# Reshaping an antibody against a DUF2622 protein

The target, a DUF2622 domain-containing protein: MAQFVTRVELLNASSDDYEKLHGEMKKRFFERNISGDDGKTYTLPTATYSIDSSLPIEEVRNSAVSAAAETGKVAWVITSGSTLSWSLPIEQ

The starting antibody Fv: VH: QVQLVQSGGGLVQPGGSLRVSCAASGFTFSEYAMDWVRQAPGKGFEWVGRSYDEASGGTTEYAASVRGRFTISRHTSEDLLYLELNTVKTEDTAVYFCARELFVRVGLLFISLGFDIWGQGTMVTVSS VL: DIQMTQSPSSVSASVGDRVIITCRASQGGGSNTAWYQQKPGRAPRLLIYDSSNLKSGVPSRFSGRGSGTEFTLTINSLQPEDFATYYCQQDFGSSVTFGGGTKVEIK

Backbone model:
Amino acid sequence: MAQFVTRVELLNASSDDYEKLHGEMKKRFFERNISGDDGKTYTLPTATYSIDSSLPIEEVRNSAVSAAAETGKVAWVITSGSTLSWSLPIEQ
Amino acid sequence: QVQLVQSGGGLVQPGGSLRVSCAASGFTFSEYAMDWVRQAPGKGFEWVGRSYDEASGGTTEYAASVRGRFTISRHTSEDLLYLELNTVKTEDTAVYFCARELFVRVGLLFISLGFDIWGQGTMVTVSS
Amino acid sequence: DIQMTQSPSSVSASVGDRVIITCRASQGGGSNTAWYQQKPGRAPRLLIYDSSNLKSGVPSRFSGRGSGTEFTLTINSLQPEDFATYYCQQDFGSSVTFGGGTKVEIK
Repeated sequence: MAQFVTRVELLNASSDDYEKLHGEMKKRFFERNISGDDGKTYTLPTATYSIDSSLPIEEVRNSAVSAAAETGKVAWVITSGSTLSWSLPIEQ
Repeated sequence: QVQLVQSGGGLVQPGGSLRVSCAASGFTFSEYAMDWVRQAPGKGFEWVGRSYDEASGGTTEYAASVRGRFTISRHTSEDLLYLELNTVKTEDTAVYFCARELFVRVGLLFISLGFDIWGQGTMVTVSS
Repeated sequence: DIQMTQSPSSVSASVGDRVIITCRASQGGGSNTAWYQQKPGRAPRLLIYDSSNLKSGVPSRFSGRGSGTEFTLTINSLQPEDFATYYCQQDFGSSVTFGGGTKVEIK
């Protein structure tokens, strides 16, 4: 069980394409926020997502690749399951 | 590498008891929810129950058809999953599989994605 | 109880054919669908999880789609090794339910 962070960049994409991406990521249980060790929830940067899962990291990445494919745009995807440090706003 | 190897099973009379075992290797056993699923001869699958991962509290859950009669437990230092079948009925005759869960946690929700690793199956026959 | 109705119950097809298997839940609220392949005397193999994610190592001729109460597994260009029984599965909280199976036979 691990917390993963995934960043997706859509190439030559509009804001509508990113809205499609957010919806497809949500269907796959990615969230646009992240929980810290302090028990608080923080807002992640644009097209950056978290997921808590028992999936292998390659499967997490592949799930995000599948979500991006639904936009019809070329996408760059990176997934990490490592310790993070951040400066992010607390989610309302 | 990652595998589940089952043992136990066999013939039991109605009302009797037996234990099926599942040995895990190649992964961190305590980090995964584990399930028992059965398949009656010539039939499809019926879920039996789940042993939740340690981070989810290590609790167990049972299908209504077996609740109160079956017990799922772990020997965590040995990476063993057990299914104890008690007060068995002829309709409990099936091949019993242990399976490893893929899952996501969203807030407090445990969301199953499916079973990615299965044991080879153990036949249990309940016959008078 | 929640039921998963799988259709067809069997299909006979030729190598190269497209095979579509449908699974319908008796109610909404399921979180995802998994699809399994089982050959006689063997444990099932996970093909698709979360309705549309192809499990690593599964050939790309398999695909899944669907949402809500209706889901499909598609085999594009059926191969001889695809002779098997296929099952769908959903988790409805404290209840895990499988479809009745679809036996795919190669002509």

The site spanned a helix carrying Glu59 and Ser63, a strand and loop running from Ile51 to Pro56, and nearby Met1 and Phe29. The antibody's CDR-H3 loop lay across Phe29, the strand and Leu55, while CDR-L2 faced the helix.

Antibody residues carry H: or L: for the heavy or light chain and are numbered sequentially along each; target residues have no prefix. Each round changed the baseline, meaning the best design so far. All structures and outcomes here were computed, and none was tested in the lab.

## CDR-H3 and its neighbors

Round 1 tried H:E101V, and predicted affinity stayed about the same, so the baseline stood. Glutamate and valine alike only grazed Ser54, suggesting that the charge at this CDR-H3 position contributed little.

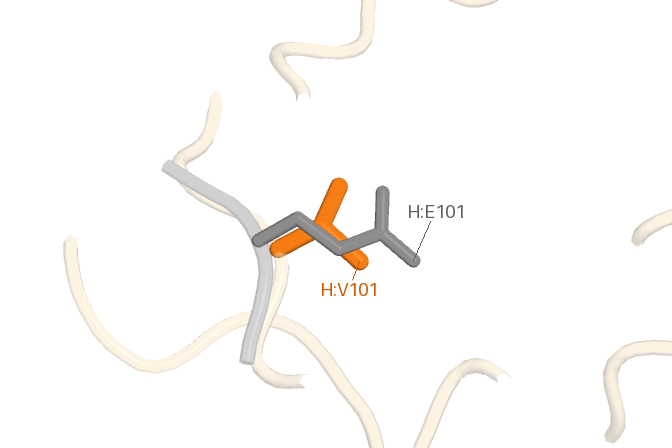
H:E101V, with the old side chain gray and the new one orange; target residues, blue in these close-ups, are too distant to appear here. Only one of the repeated predictions is pictured each time, with dashes for its possible hydrogen bonds; the text counts only contacts that most of the models share.

In round 2, H:L113N was predicted to bind far worse and was dropped. The leucine, late in CDR-H3, had rested against Phe29 and Leu55. The variant could not be placed reliably on the target, so its contacts were unknown, but a polar amide was probably a poor match for those oily side chains.

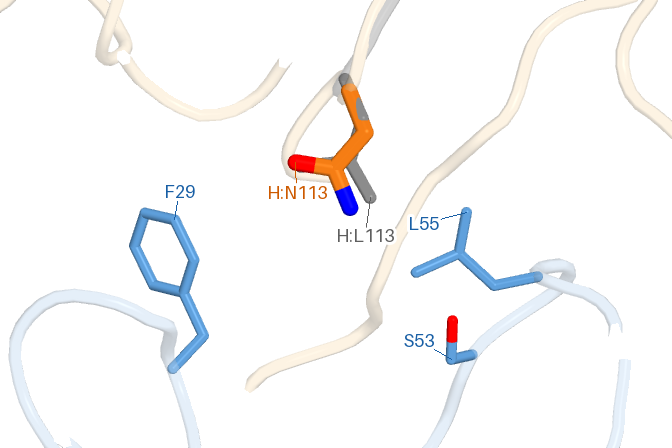
H:L113N with target residues Phe29, Ser53 and Leu55.

Round 3 made H:Y32E in CDR-H1, which increased predicted affinity and became the baseline. The tyrosine had leaned on Ser54, whereas glutamate only skimmed Ser54 and Met1. Farther away, L:Ser31 gained a hydrogen bond to the Lys27 backbone and L:Asn32 met Phe29. The benefit may have been indirect, since the glutamate's own contacts did not explain it.

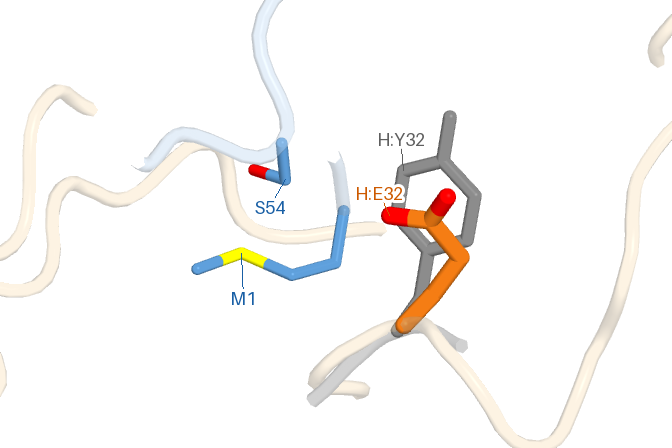
H:Y32E beside the target's Met1 and Ser54.

Round 4 paired H:F103Y with the framework change L:Y49F; predicted binding held level, and neither was kept. H:Tyr103 preserved the packing against Met1 and Ser54 and the hydrogen bonds from its backbone to Ser53 and Ser54. L:Phe49 still lay against Leu55 and Glu59 but, lacking a hydroxyl, no longer hydrogen-bonded to Glu59. Keeping both rings apparently sufficed.

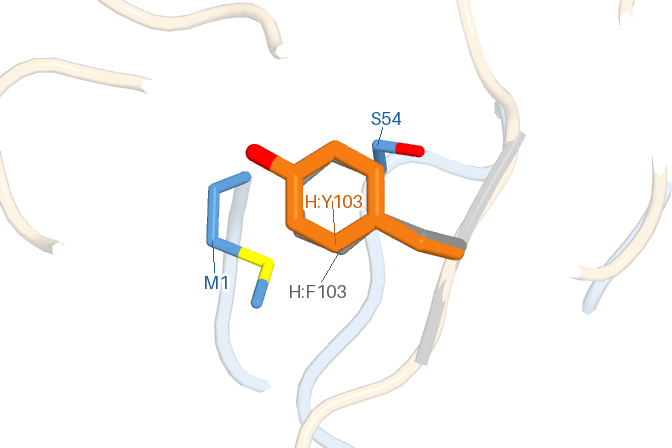
H:F103Y with Met1 and Ser54 of the target.

With H:L113I in round 5, predicted affinity decreased sharply, and leucine stayed. Isoleucine held on to Leu55 but lost Phe29. Elsewhere in the loop, H:Phe103 stopped packing against Met1 and Ser54, and H:Arg105 left Met1 for a salt bridge with Asp52. Isoleucine is as oily as leucine but branches closer to the backbone, so its shape may have unsettled the whole loop.

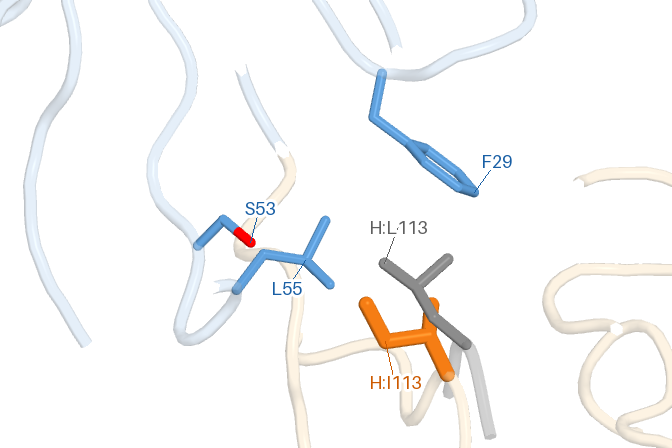
H:L113I near the target's Phe29, Ser53 and Leu55.

Round 6 combined H:I111R with L:Y49F, a pair that was predicted to bind worse and was discarded. Arginine still touched Phe29, as isoleucine had, while L:Phe49 again gave up hydrogen bonding to Glu59. Light-chain contacts with Lys27, Arg28 and Phe29 also disappeared. Because L:Y49F had been tolerated in round 4, a charge beside Phe29 seemed the likelier cause, though neither change was tested alone.

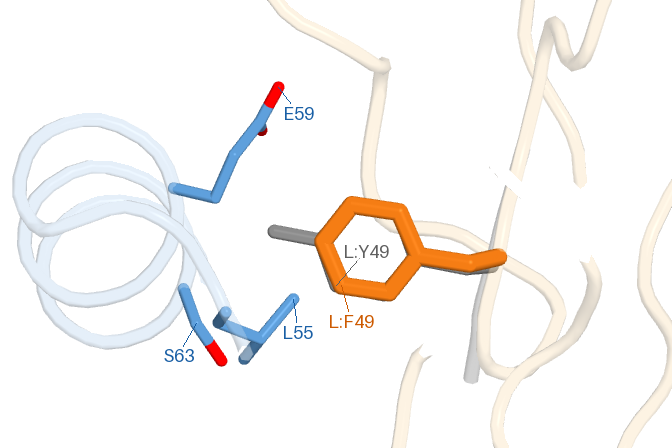
L:Y49F with target residues Leu55, Glu59 and Ser63.

H:R105K, in round 7, made no real difference to predicted affinity and was set aside. Like arginine, lysine lay against Met1 and formed a backbone-to-backbone hydrogen bond with Asp52, a bond that requires no particular side chain.

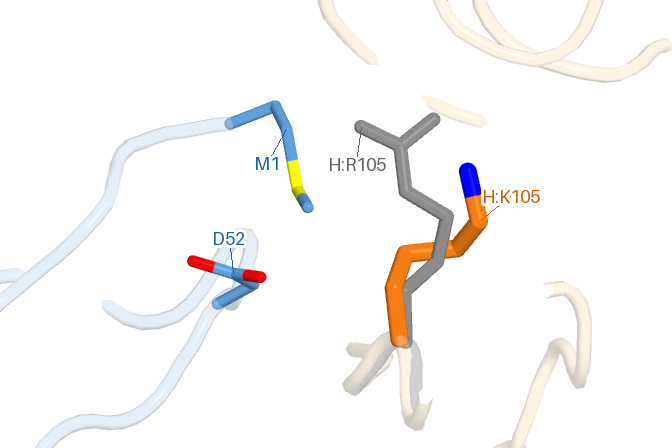
H:R105K alongside the target's Met1 and Asp52.

## Around Glu59 and Leu55

Round 8 introduced L:K55R in CDR-L2. It was predicted to bind better and was carried forward. Both residues packed against Glu59 and formed a salt bridge with it, but arginine's flat guanidinium group may have paired better with the carboxylate. Meanwhile, H:Glu32 gained a hydrogen bond to the Met1 backbone and H:Val106 reached the target's Glu31. The light-chain contacts gained in round 3 vanished, as did the one between H:Leu113 and Phe29, so losing that contact was unlikely to be the whole story in round 5.

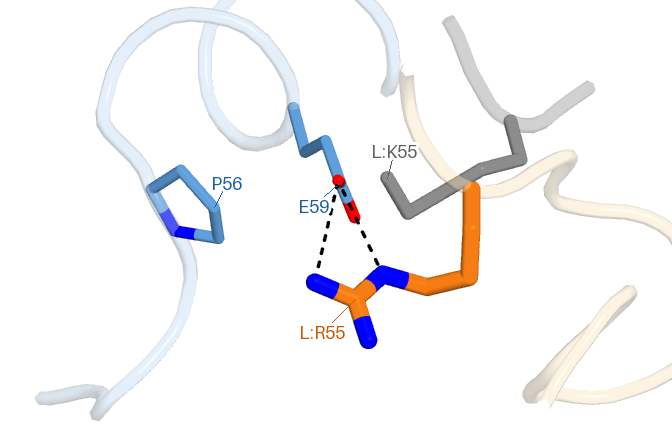
L:K55R with Pro56 and Glu59 of the target.

Round 9 tested H:V104L in CDR-H3, and predicted affinity decreased, leaving valine in place. Valine had nestled against Phe29 and Ile51. Leucine kept both and added Ser53, but H:Val106 lost the target's Glu31. The extra bulk may have nudged the loop out of a snug fit.

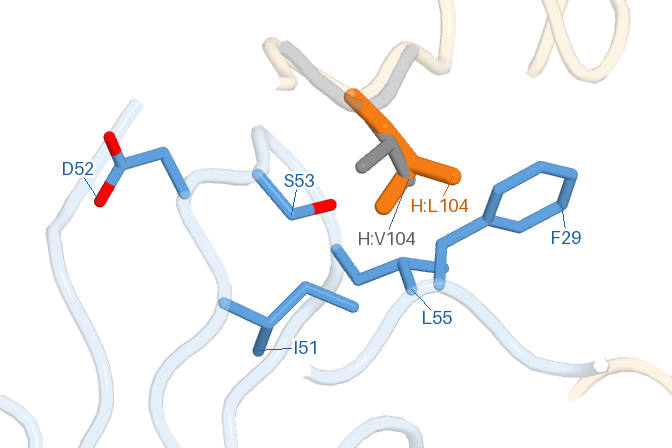
H:V104L among target residues Phe29, Ile51, Asp52, Ser53 and Leu55.

In round 10, H:L102T was predicted to bind much worse and was rejected. Threonine still touched Leu55, and H:Val106 again lost the target's Glu31, so the contacts hardly accounted for so large a drop. Plausibly, a shorter, partly polar side chain covered Leu55 less well than leucine did.

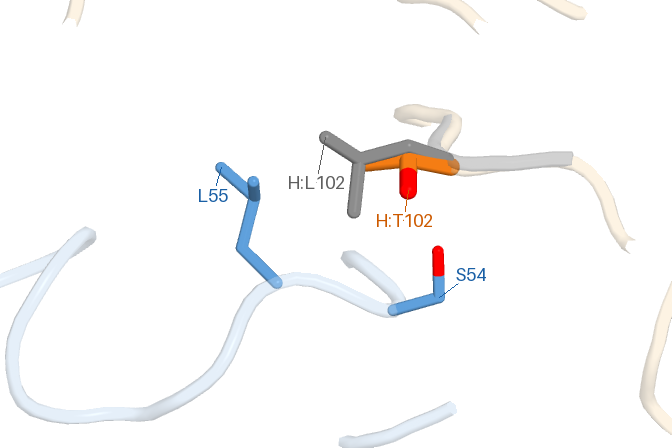
H:L102T next to the target's Ser54 and Leu55.

## The helix face and the Met1 edge

Round 11 brought H:A55R in CDR-H2 together with L:N53M in CDR-L2. Predicted affinity increased, and both joined the baseline. L:Asn53 had by then only brushed Ser63, whereas the longer, flexible methionine lay along Asn62 and Ser63. Neither alanine nor arginine at H:55 made a lasting target contact. The new helix packing offered the more visible explanation, but the credit could not be divided.

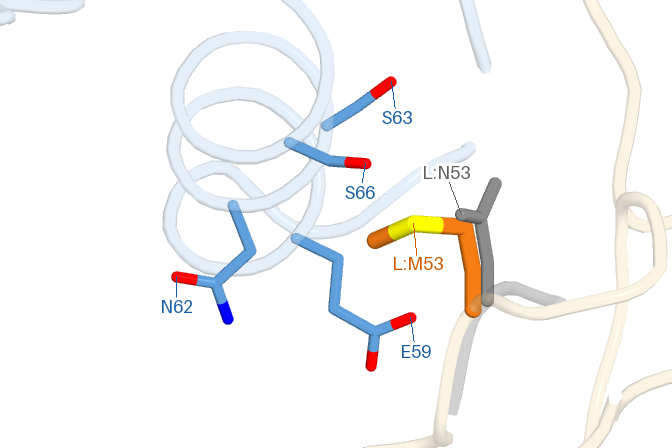
L:N53M with target residues Glu59, Asn62, Ser63 and Ser66.

Round 12 tried H:R105Y with L:D91N, which left predicted binding much as it was; the baseline stood. Tyrosine kept the Met1 contact and the backbone bond to Asp52, and also packed against Asp52. Position L:91, in CDR-L3, had no consistent contact either way. H:Arg55 gained a salt bridge with Asp52 and H:Leu113 regained Phe29, while H:Glu101 lost a backbone hydrogen bond to Ser54, all to no net benefit.

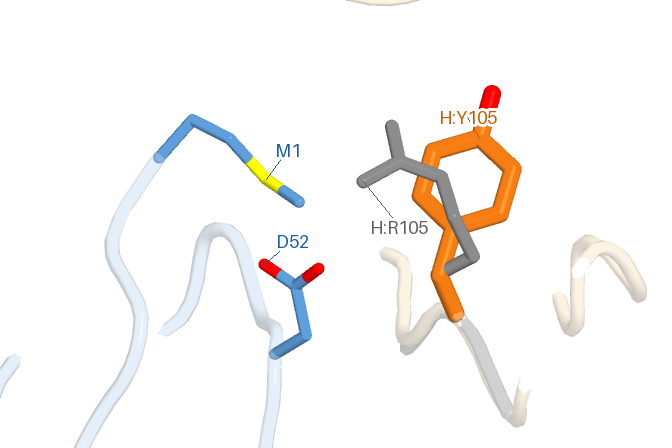
H:R105Y beside Met1 and Asp52 of the target.

After H:E31L in round 13, predicted affinity was essentially unchanged, and glutamate remained. Both side chains made only glancing contact with Met1, so this CDR-H1 position probably offered leucine little to bury itself against.

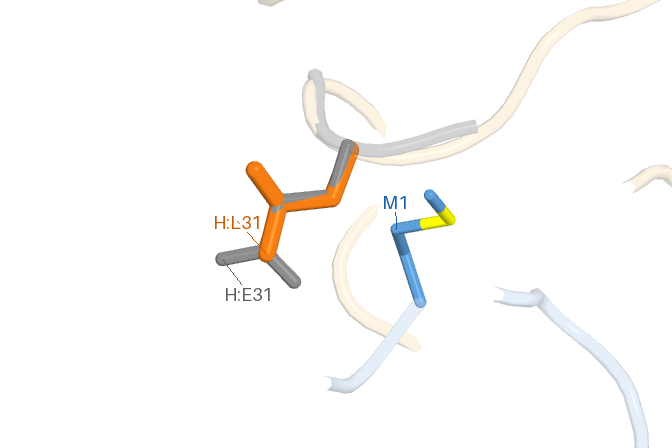
H:E31L near the target's Met1.

Round 14 combined H:E31D and H:E101L, which were predicted to bind about as well as the baseline and were not adopted. Aspartate remained on the fringe of Met1. H:Leu101 hydrogen-bonded to Ser54 through its backbone just as glutamate had, reinforcing the impression that this side chain mattered little.

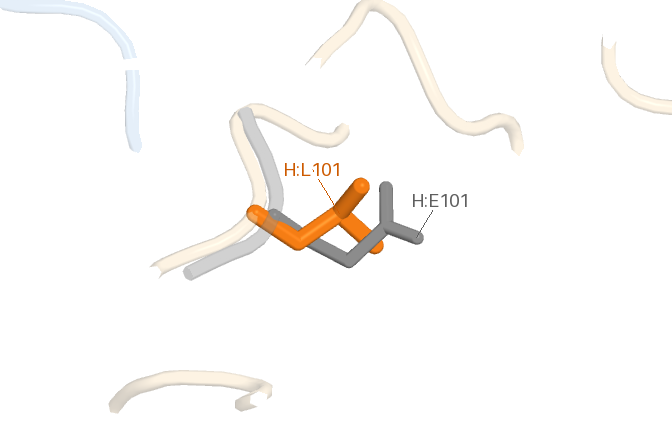
H:E101L, with no target residue near enough to be drawn.

## Where the two chains meet the target

Round 15 made L:Y49R, with no appreciable shift in predicted affinity, so tyrosine was retained. Tyrosine had packed against Leu55 and Glu59 and hydrogen-bonded to the latter. Arginine kept Leu55, formed a salt bridge with Glu59, and hydrogen-bonded to Ser63 and the Glu59 backbone. However, L:Ser56 lost its bonds to Glu59 and H:Glu101 its bond to Ser54, so gains and losses may have cancelled.

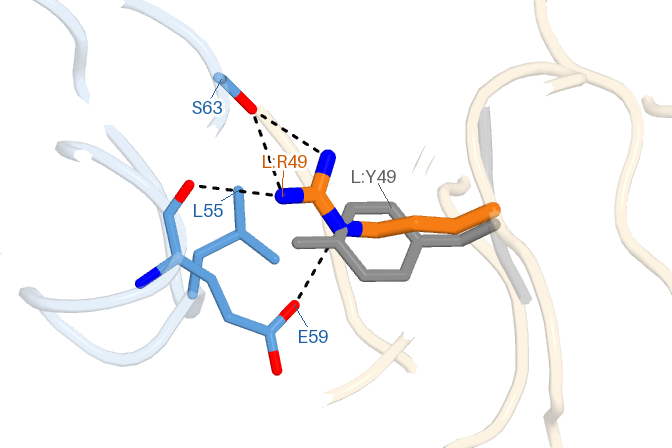
L:Y49R with the target's Leu55, Glu59 and Ser63.

Round 16 joined H:L102S to the reversion L:R55K. Predicted affinity decreased steeply, and both were discarded. In the baseline, H:Leu102 had covered Leu55 and L:Arg55 had paired with Glu59; the variant gave no trustworthy binding arrangement to compare. Undoing round 8 probably cost something, and serine likely repeated the problem of threonine in round 10.

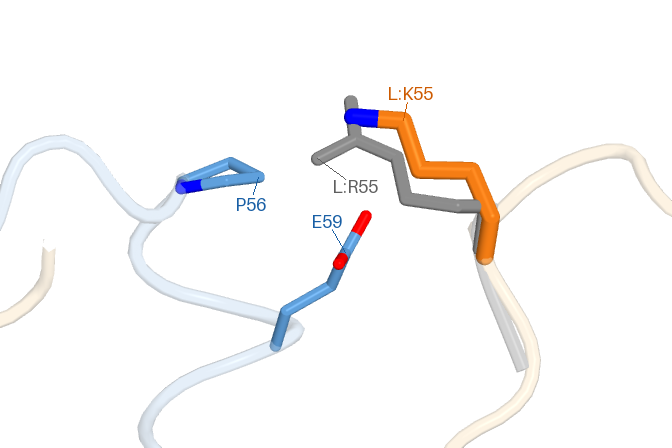
L:R55K, laid onto the earlier design's pose, with target residues Pro56 and Glu59.

## What this surface wants from a binder

The best design was the baseline set in round 11, carrying H:Y32E, H:A55R, L:N53M and L:K55R. It was predicted to bind far better than the start, and its interface was modelled with confidence.

The final sequence: VH: QVQLVQSGGGLVQPGGSLRVSCAASGFTFSEEAMDWVRQAPGKGFEWVGRSYDERSGGTTEYAASVRGRFTISRHTSEDLLYLELNTVKTEDTAVYFCARELFVRVGLLFISLGFDIWGQGTMVTVSS VL: DIQMTQSPSSVSASVGDRVIITCRASQGGGSNTAWYQQKPGRAPRLLIYDSSMLRSGVPSRFSGRGSGTEFTLTINSLQPEDFATYYCQQDFGSSVTFGGGTKVEIK

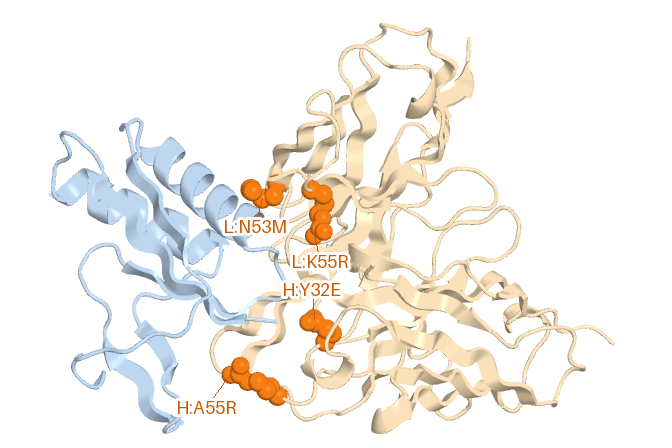
The final complex, with the target pale blue, the antibody pale orange and side chains that differ from the start as orange spheres.

The predictions favored a closely fitted hydrophobic center: H:Leu102 and H:Leu113 on Leu55, H:Val104 on Phe29 and Ile51, and probably H:Ile111 on Phe29. Beside it, the CDR-H3 backbone bonded to Asp52, Ser53 and Ser54. Side chains there had more freedom, with either aromatic tolerated at H:103 and quite different residues at H:101 and H:105.

At the helix, they favored arginine over lysine at L:55 as the partner for Glu59, supported by L:Ser56 and a large side chain at L:49 that reached Leu55. They also preferred methionine at L:53 against Asn62 and Ser63, at least alongside H:Arg55, and glutamate over tyrosine at H:32 near Met1.

The changes to avoid, by these predictions, lay mostly in the center: polar residues at H:102 or H:113, probably a positive charge at H:111, and even mild-looking changes of shape, such as isoleucine at H:113 or leucine at H:104.